# Shaping a minibinder against a Pseudomonas DUF6088 protein

The binder covered a largely hydrophobic patch on a DUF6088 family protein from Pseudomonas, where helices and neighboring strands presented leucine, isoleucine and valine beside a polar rim. All structures and binding effects described here were predicted by computer, not measured in experiments.

Target sequence: MLLGAFIFYIAAVETRFGARKLAPEMIIRSLANVQSELIVATGASVSNKWGLTTQVPVRYVFLTTGRSRVLQVGKTTVSIRHAPRWLMALGATGAGDAIRALDWLGKASVGDAVSKLHKLLPESEWRALVSAHRSLPAWMAKAICARSNCT

Starting binder sequence: QKKEEIDTLRDQMFVEFALLMIEAKESGDEKMAEKLEELFKEFVREVKKGGSPKAIFKLLKKLYNTIKDDEELFELGLDLMSNMKKSFYKLLQ

Predicted structure:
Amino acid sequence: MLLGAFIFYIAAVETRFGARKLAPEMIIRSLANVQSELIVATGASVSNKWGLTTQVPVRYVFLTTGRSRVLQVGKTTVSIRHAPRWLMALGATGAGDAIRALDWLGKASVGDAVSKLHKLLPESEWRALVSAHRSLPAWMAKAICARSNCT
Amino acid sequence: QKKEEIDTLRDQMFVEFALLMIEAKESGDEKMAEKLEELFKEFVREVKKGGSPKAIFKLLKKLYNTIKDDEELFELGLDLMSNMKKSFYKLLQ
């Protein structure tokens, strides 16, 4: 699909539902695509989406491998924050989101979180997460490998 | 530092193009919406080539000339035009 057609779709949606109903997330996703930059949801956002927490995340905060910056989307402020390489290594995938969620939830919650992730992730994404264990913090790798053979 | 400012302004220009196209379509000005879409396509091509400061400034001038006579669109883009112009002069020093 050509970028022009994608932007036209966004504009048509905004006209039907009003400008403020266009999710800034769609504009940010489009920006990431155009620049071939990795921009993803925060661990807090993923954790909430997957029911791993009841805490409501700060909206319009994203993580990137690129430079931290703040953008104005109409009256909405969007923060794009640099994240370390290991946190972003699996990219915009379910396994990548899982790593970010586990990092945000922290060591104390990791066991319960990993158990839930094993049940909710497709097998291919779970295997990708297991395969990446050597690149993760020891506490996270240990929790993942307690549920799967990491040899 | 100058690269960081250019990159941020380029991102902001992308956002403003999207918002200006939405406003033009909501107002029913299909000719303006077509002009903005063509400029946006050009902007995307330049970004994919690396988005040199000279190329981005040229596109800013084209955008200004496109919207300057439409009061609502110009007001929507005014802060972008002013900020990009100031930053661009700073980078040329």

The 93-residue binder met this surface mainly through its first helix, with support from its second. Each variant was made from the best design so far, called the working design, and compared with it. Changed residues always belong to the binder, and the partners they touch belong to the target.

## D to L at position 7, D to P at 11, V to A at 44

In helix 1, D7 grazed the target's R67, while D11 lay against L31 and L71, hydrogen-bonded to Q35 and formed a salt bridge with R69. V44, in helix 2, touched L3 and V34. The variant ranked far lower, with no reliable bound arrangement. Proline probably disturbed the helix as well as removing D11's polar contacts.

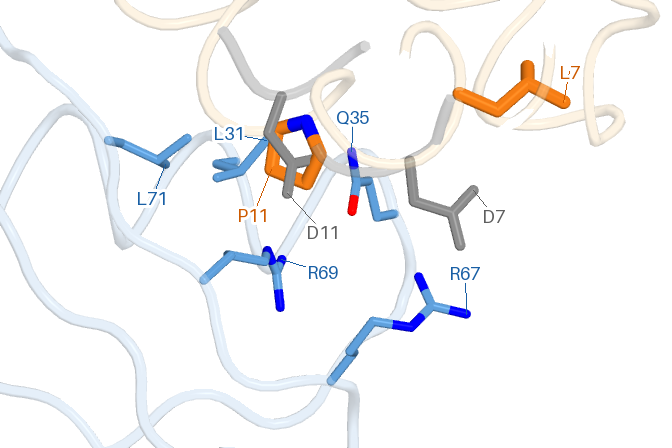
D to P at 11 and D to L at 7, overlaid on the earlier pose near target Q35, R67 and R69, with old side chains gray, new ones orange and target residues blue. Throughout, dashed lines are the polar contacts of just the one model drawn; some don't hold up in repeat predictions, and the text doesn't count them.

## E to N at position 4, D to S at 7, Q to M at 12

E4 rested against the target's R67, D7 brushed it, and Q12 hydrogen-bonded to the backbone of Q72. By the model, this variant was much less likely to bind, and its placement was uncertain. Methionine cannot reproduce glutamine's hydrogen bond, and the other changes removed negative charge near an arginine; either could have mattered.

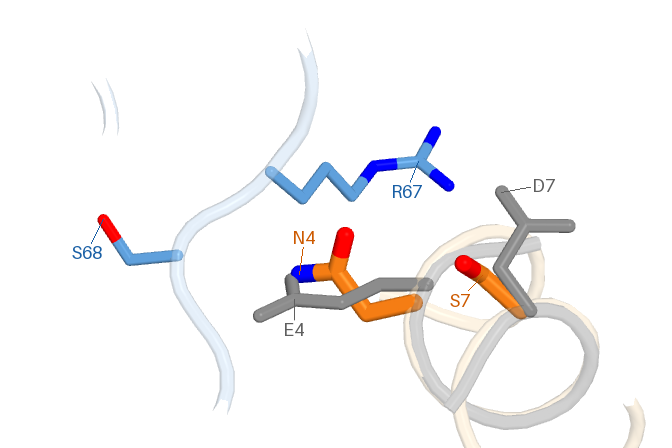
E to N at 4 and D to S at 7, near target R67 and S68.

## D to M at position 11, E to R at 26, V to A at 44

D11 held the target's Q35 and R69, E26 sat near the like-charged E14, and V44 touched L3 and V34. The changes were predicted to destabilize the complex greatly, leaving no dependable pose. Any relief of repulsion at position 26 was apparently outweighed by losses at 11 or 44.

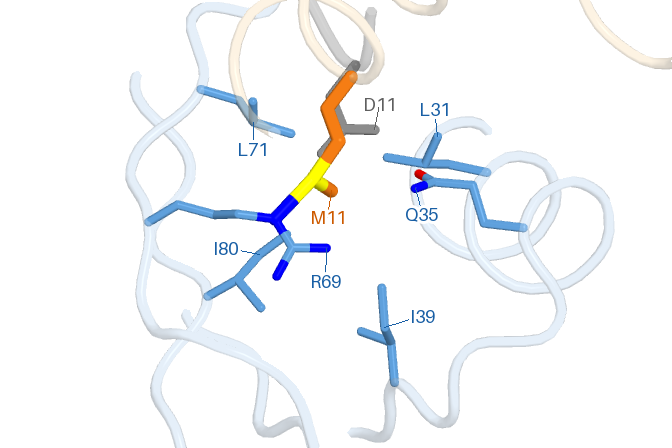
D to M at 11, among target L31, Q35, R69 and L71.

## D to G at position 7, R to K at 10

Both were marginal helix 1 contacts, D7 with the target's R67 and R10 with Q35. The variant ranked higher and became the working design. G7 still only grazed R67, and K10 had no steady partner, so the contacts did not explain the gain.

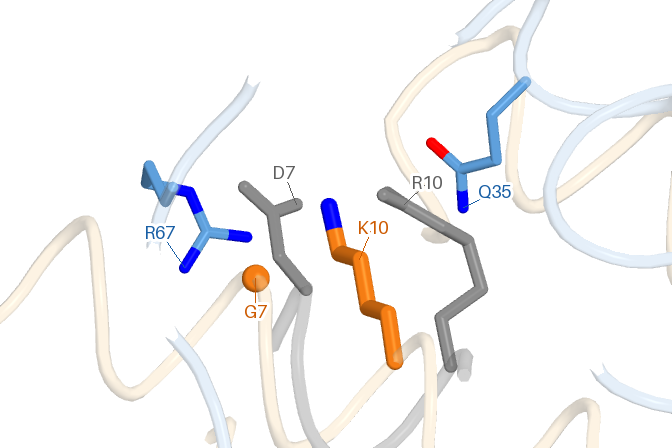
D to G at 7 and R to K at 10, near target Q35 and R67.

## E to D at position 4, I to H at 22

E4 lay against the target's R67 and hydrogen-bonded to it through the backbone, while I22 touched I27. The ranking was essentially unchanged, so the working design stayed. D4 touched R67 without the hydrogen bond, H22 met E14 and L22, and the binder's F40 lost contact with L3. The new contacts may have offset those lost.

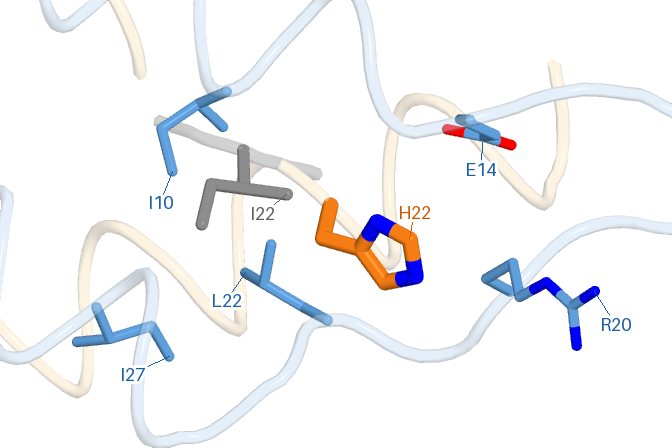
I to H at 22, near target E14, L22 and I27.

## D to M at position 11, F to W at 14, L to A at 19

Along helix 1, D11 paired with the target's R69, F14 lay against S30, L31 and V34, and L19 covered I27 and V73. Predicted binding was far weaker, and the model could not place the binder with confidence. Lost charge, crowding by tryptophan and reduced hydrophobic cover were all plausible causes.

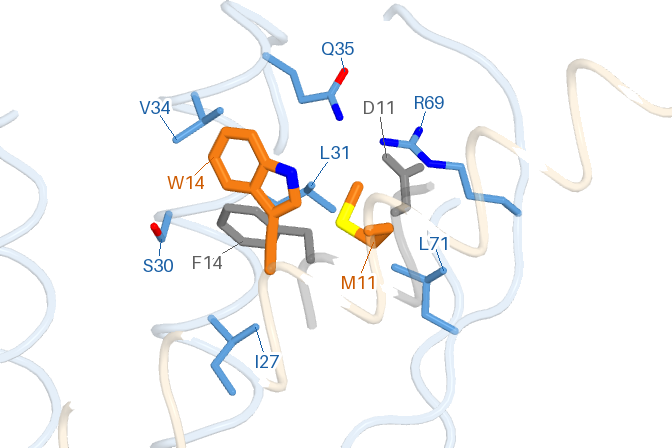
D to M at 11 and F to W at 14, overlaid on the earlier pose near target L31, V34 and R69.

## A to F at position 18, L to E at 19

These helix 1 neighbors both touched the target's I27, and L19 also reached V73. The variant fell far below the working design and had no trustworthy pose. Phenylalanine may have been too large for the space, and glutamate would pay a cost for shedding water against hydrophobic side chains.

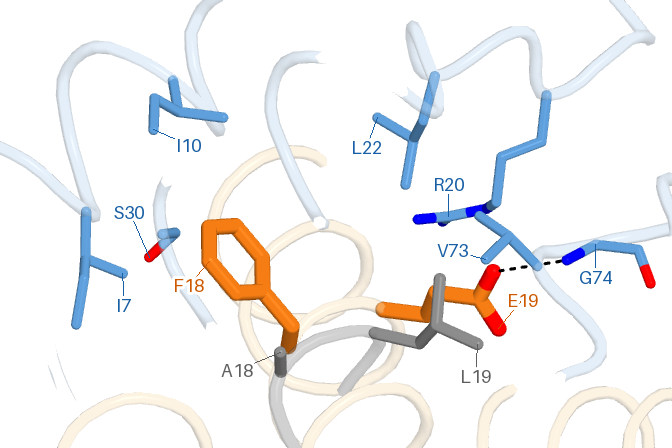
L to E at 19 and A to F at 18, near target I10, L22 and V73.

## D to L at position 11, F to Y at 14, F to Y at 40

D11 engaged the target's Q35 and R69, F14 covered L31 and V34, and F40 reached L3 from helix 2. The model judged binding much less likely and settled on no clear arrangement. Leucine could not supply the salt bridge, and the tyrosines may have pushed hydroxyl groups into nonpolar surroundings.

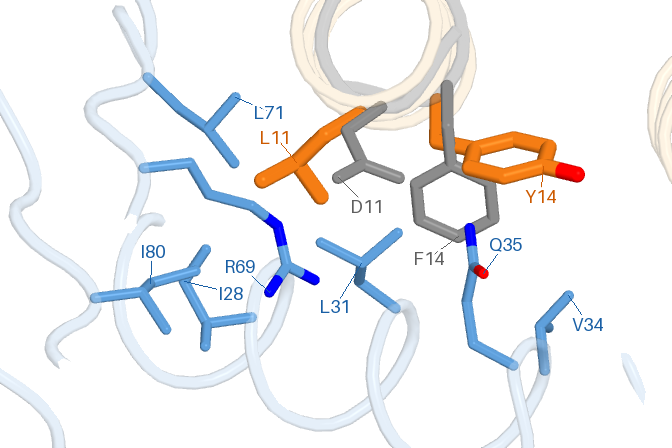
D to L at 11 and F to Y at 14, overlaid on the earlier pose near target L31, V34 and R69.

## D to E at position 11, F to Q at 14, L to Q at 19

D11 bridged to the target's R69, while F14 and L19 covered the stretch from V34 to V73. A large destabilization of the complex was predicted, with the pose unresolved. Glutamate preserved the charge, so its extra length or the replacement of hydrophobic side chains by glutamine may have been responsible.

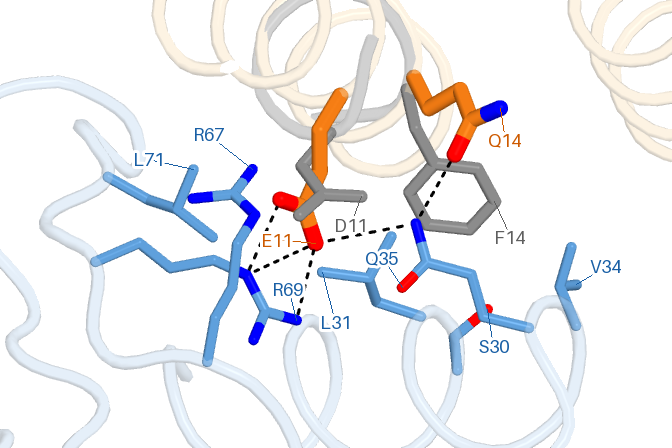
D to E at 11 and F to Q at 14, near target L31, V34, Q35 and R69.

## L to A at position 19, E to M at 37

L19 lay against the target's I27 and V73, while E37, in helix 2, skimmed L3 and G4. The variant was predicted to bind far more weakly. A19 only grazed I27; M37 reached I7, and the binder's M21 shifted from I7 to I10. The new packing probably failed to compensate for losing leucine's bulk.

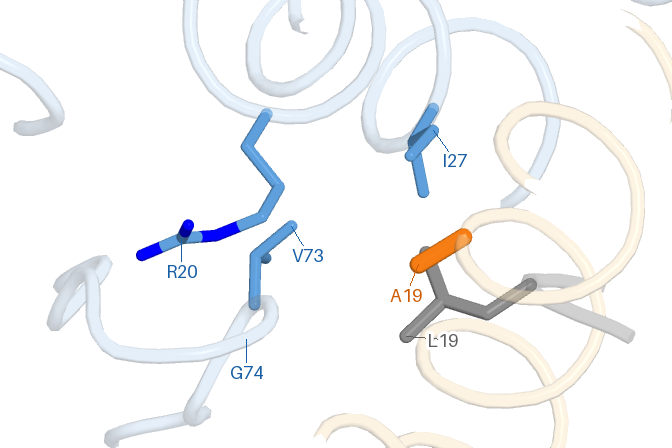
L to A at 19, near target I27 and V73.

## E to D at position 4, M to I at 21, L to E at 76

E4 contacted the target's R67 and M21 touched I7, whereas L76, in helix 4, had no steady partner. Together the changes were predicted to stabilize the complex, and all were carried forward. D4 kept the backbone hydrogen bond to R67, I21 made no steady contact, and E76 formed salt bridges with R20 and K75. This charge pairing was the likeliest benefit, although no variant isolated it.

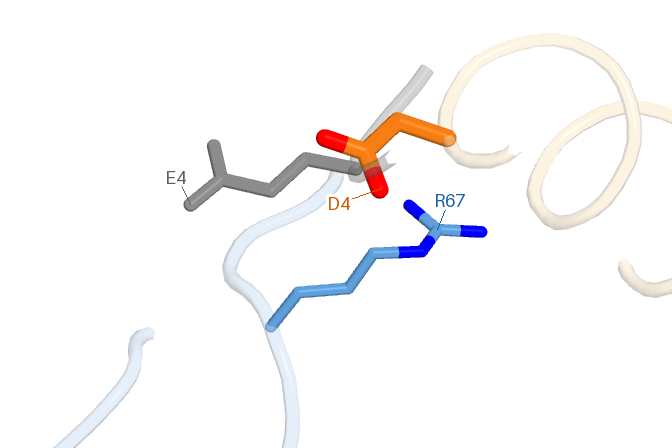
E to D at 4, beside target R67.

## V to M at position 15, E to Y at 23, E to Y at 37

V15 sat against the target's I27 and V73, E23 touched A19 and formed a salt bridge with R20, and E37 touched I7. The variant ranked much lower, without a convincing pose. Tyrosine at 23 gave up the charge pairing, and the longer methionine may have fitted poorly in valine's place.

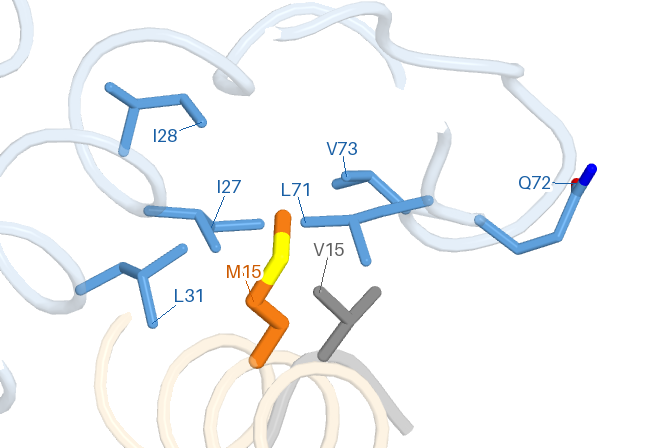
V to M at 15, near target I27, L31 and V73.

## A to V at position 18, F to W at 40, G to Q at 77

A18 grazed the target's F6 and I10, F40 lay against L3, F6 and I7, and G77, in helix 4, brushed R20. Tighter binding was predicted, and this variant became the working design.

V18 packed against I27, W40 touched only L3, and Q77 had no steady partner. Elsewhere, the binder's V47 gained contact with V34, while K25 left A11, E37 left I7, and E26 no longer sat near the like-charged E14. A small shift may have improved packing and eased repulsion, but no single change could be credited.

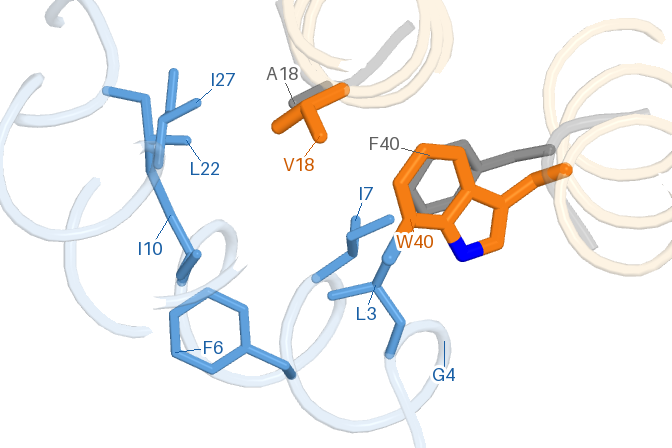
F to W at 40 and A to V at 18, near target L3, F6, I7 and I27.

## T to W at position 8, D to Q at 11, K to M at 48

T8 hydrogen-bonded to the target's R67, D11 now formed salt bridges with both R67 and R69, and K48, in helix 2, skimmed V34. Binding became far less likely by the model, which found no secure placement. Removing threonine's hydroxyl and aspartate's charge probably dismantled the polar network around the arginines.

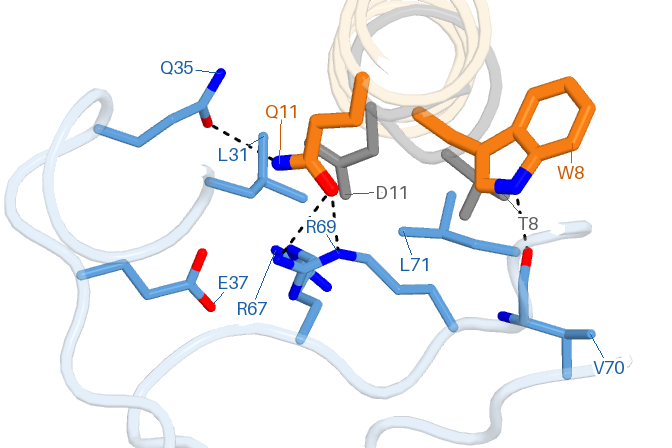
D to Q at 11 and T to W at 8, near target Q35, R67 and R69.

## G to Y at position 7, V to W at 15, K to L at 48

G7 hydrogen-bonded to the target's R67 through its backbone, V15 touched V73, and K48 grazed V34. This combination was predicted to destabilize the complex severely, and its pose was unreliable. Large rings replacing small residues may have kept helix 1 from approaching the target.

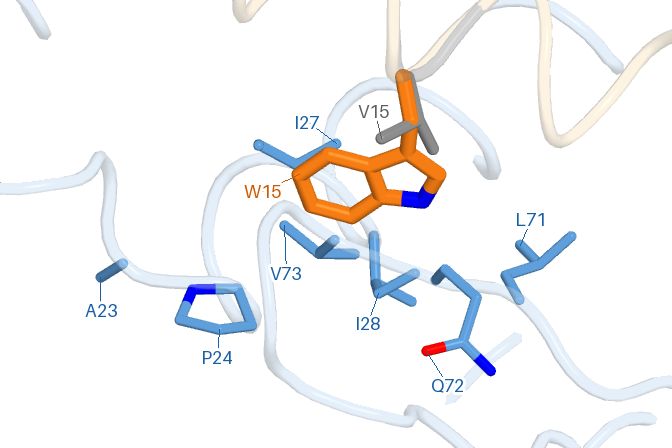
V to W at 15, overlaid on the earlier pose near target I27, L71 and V73.

## What the predictions favored on this target

The best design combined G7, K10, D4, I21, E76, V18, W40 and Q77. It ranked far above the start, with a confidently predicted interface.

Final binder sequence: QKKDEIGTLKDQMFVEFVLLIIEAKESGDEKMAEKLEELWKEFVREVKKGGSPKAIFKLLKKLYNTIKDDEELFEEQLDLMSNMKKSFYKLLQ

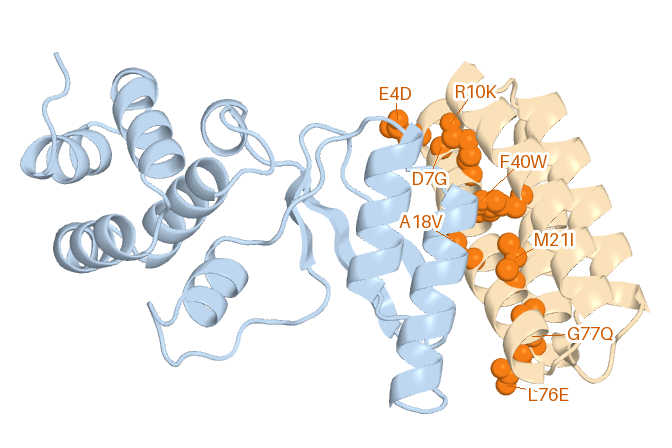
The final complex, with the target pale blue, the binder pale orange and side chains that differ from the start as orange spheres.

At the polar rim, the predictions favored aspartate at binder position 11, meeting the target's Q35, R67 and R69. Every variant replacing it ranked far lower, though each carried other changes. The binder's D4, G7 and T8 hydrogen-bonded to R67, and Q12 to the backbone of Q72. E76 was a less certain contributor, since its salt bridges were not among the final contacts.

The nonpolar surface favored hydrophobic side chains of matched size: binder F14 against target L31 and V34, V15 against V73, V18 against I27, I21 against I7 and I22 against L22. From helix 2, W40 and V44 covered L3, and V44 and V47 met V34. Leucine at 19 also appeared worth keeping, although it was not among the final contacts either.

With the caution that changes always came in groups, the predictions argued against proline within helix 1, against disturbing the polar contacts at 8, 11 and 12, against large rings at 7, 15 or 18, against replacing phenylalanine at 14, and against small or polar side chains at 19.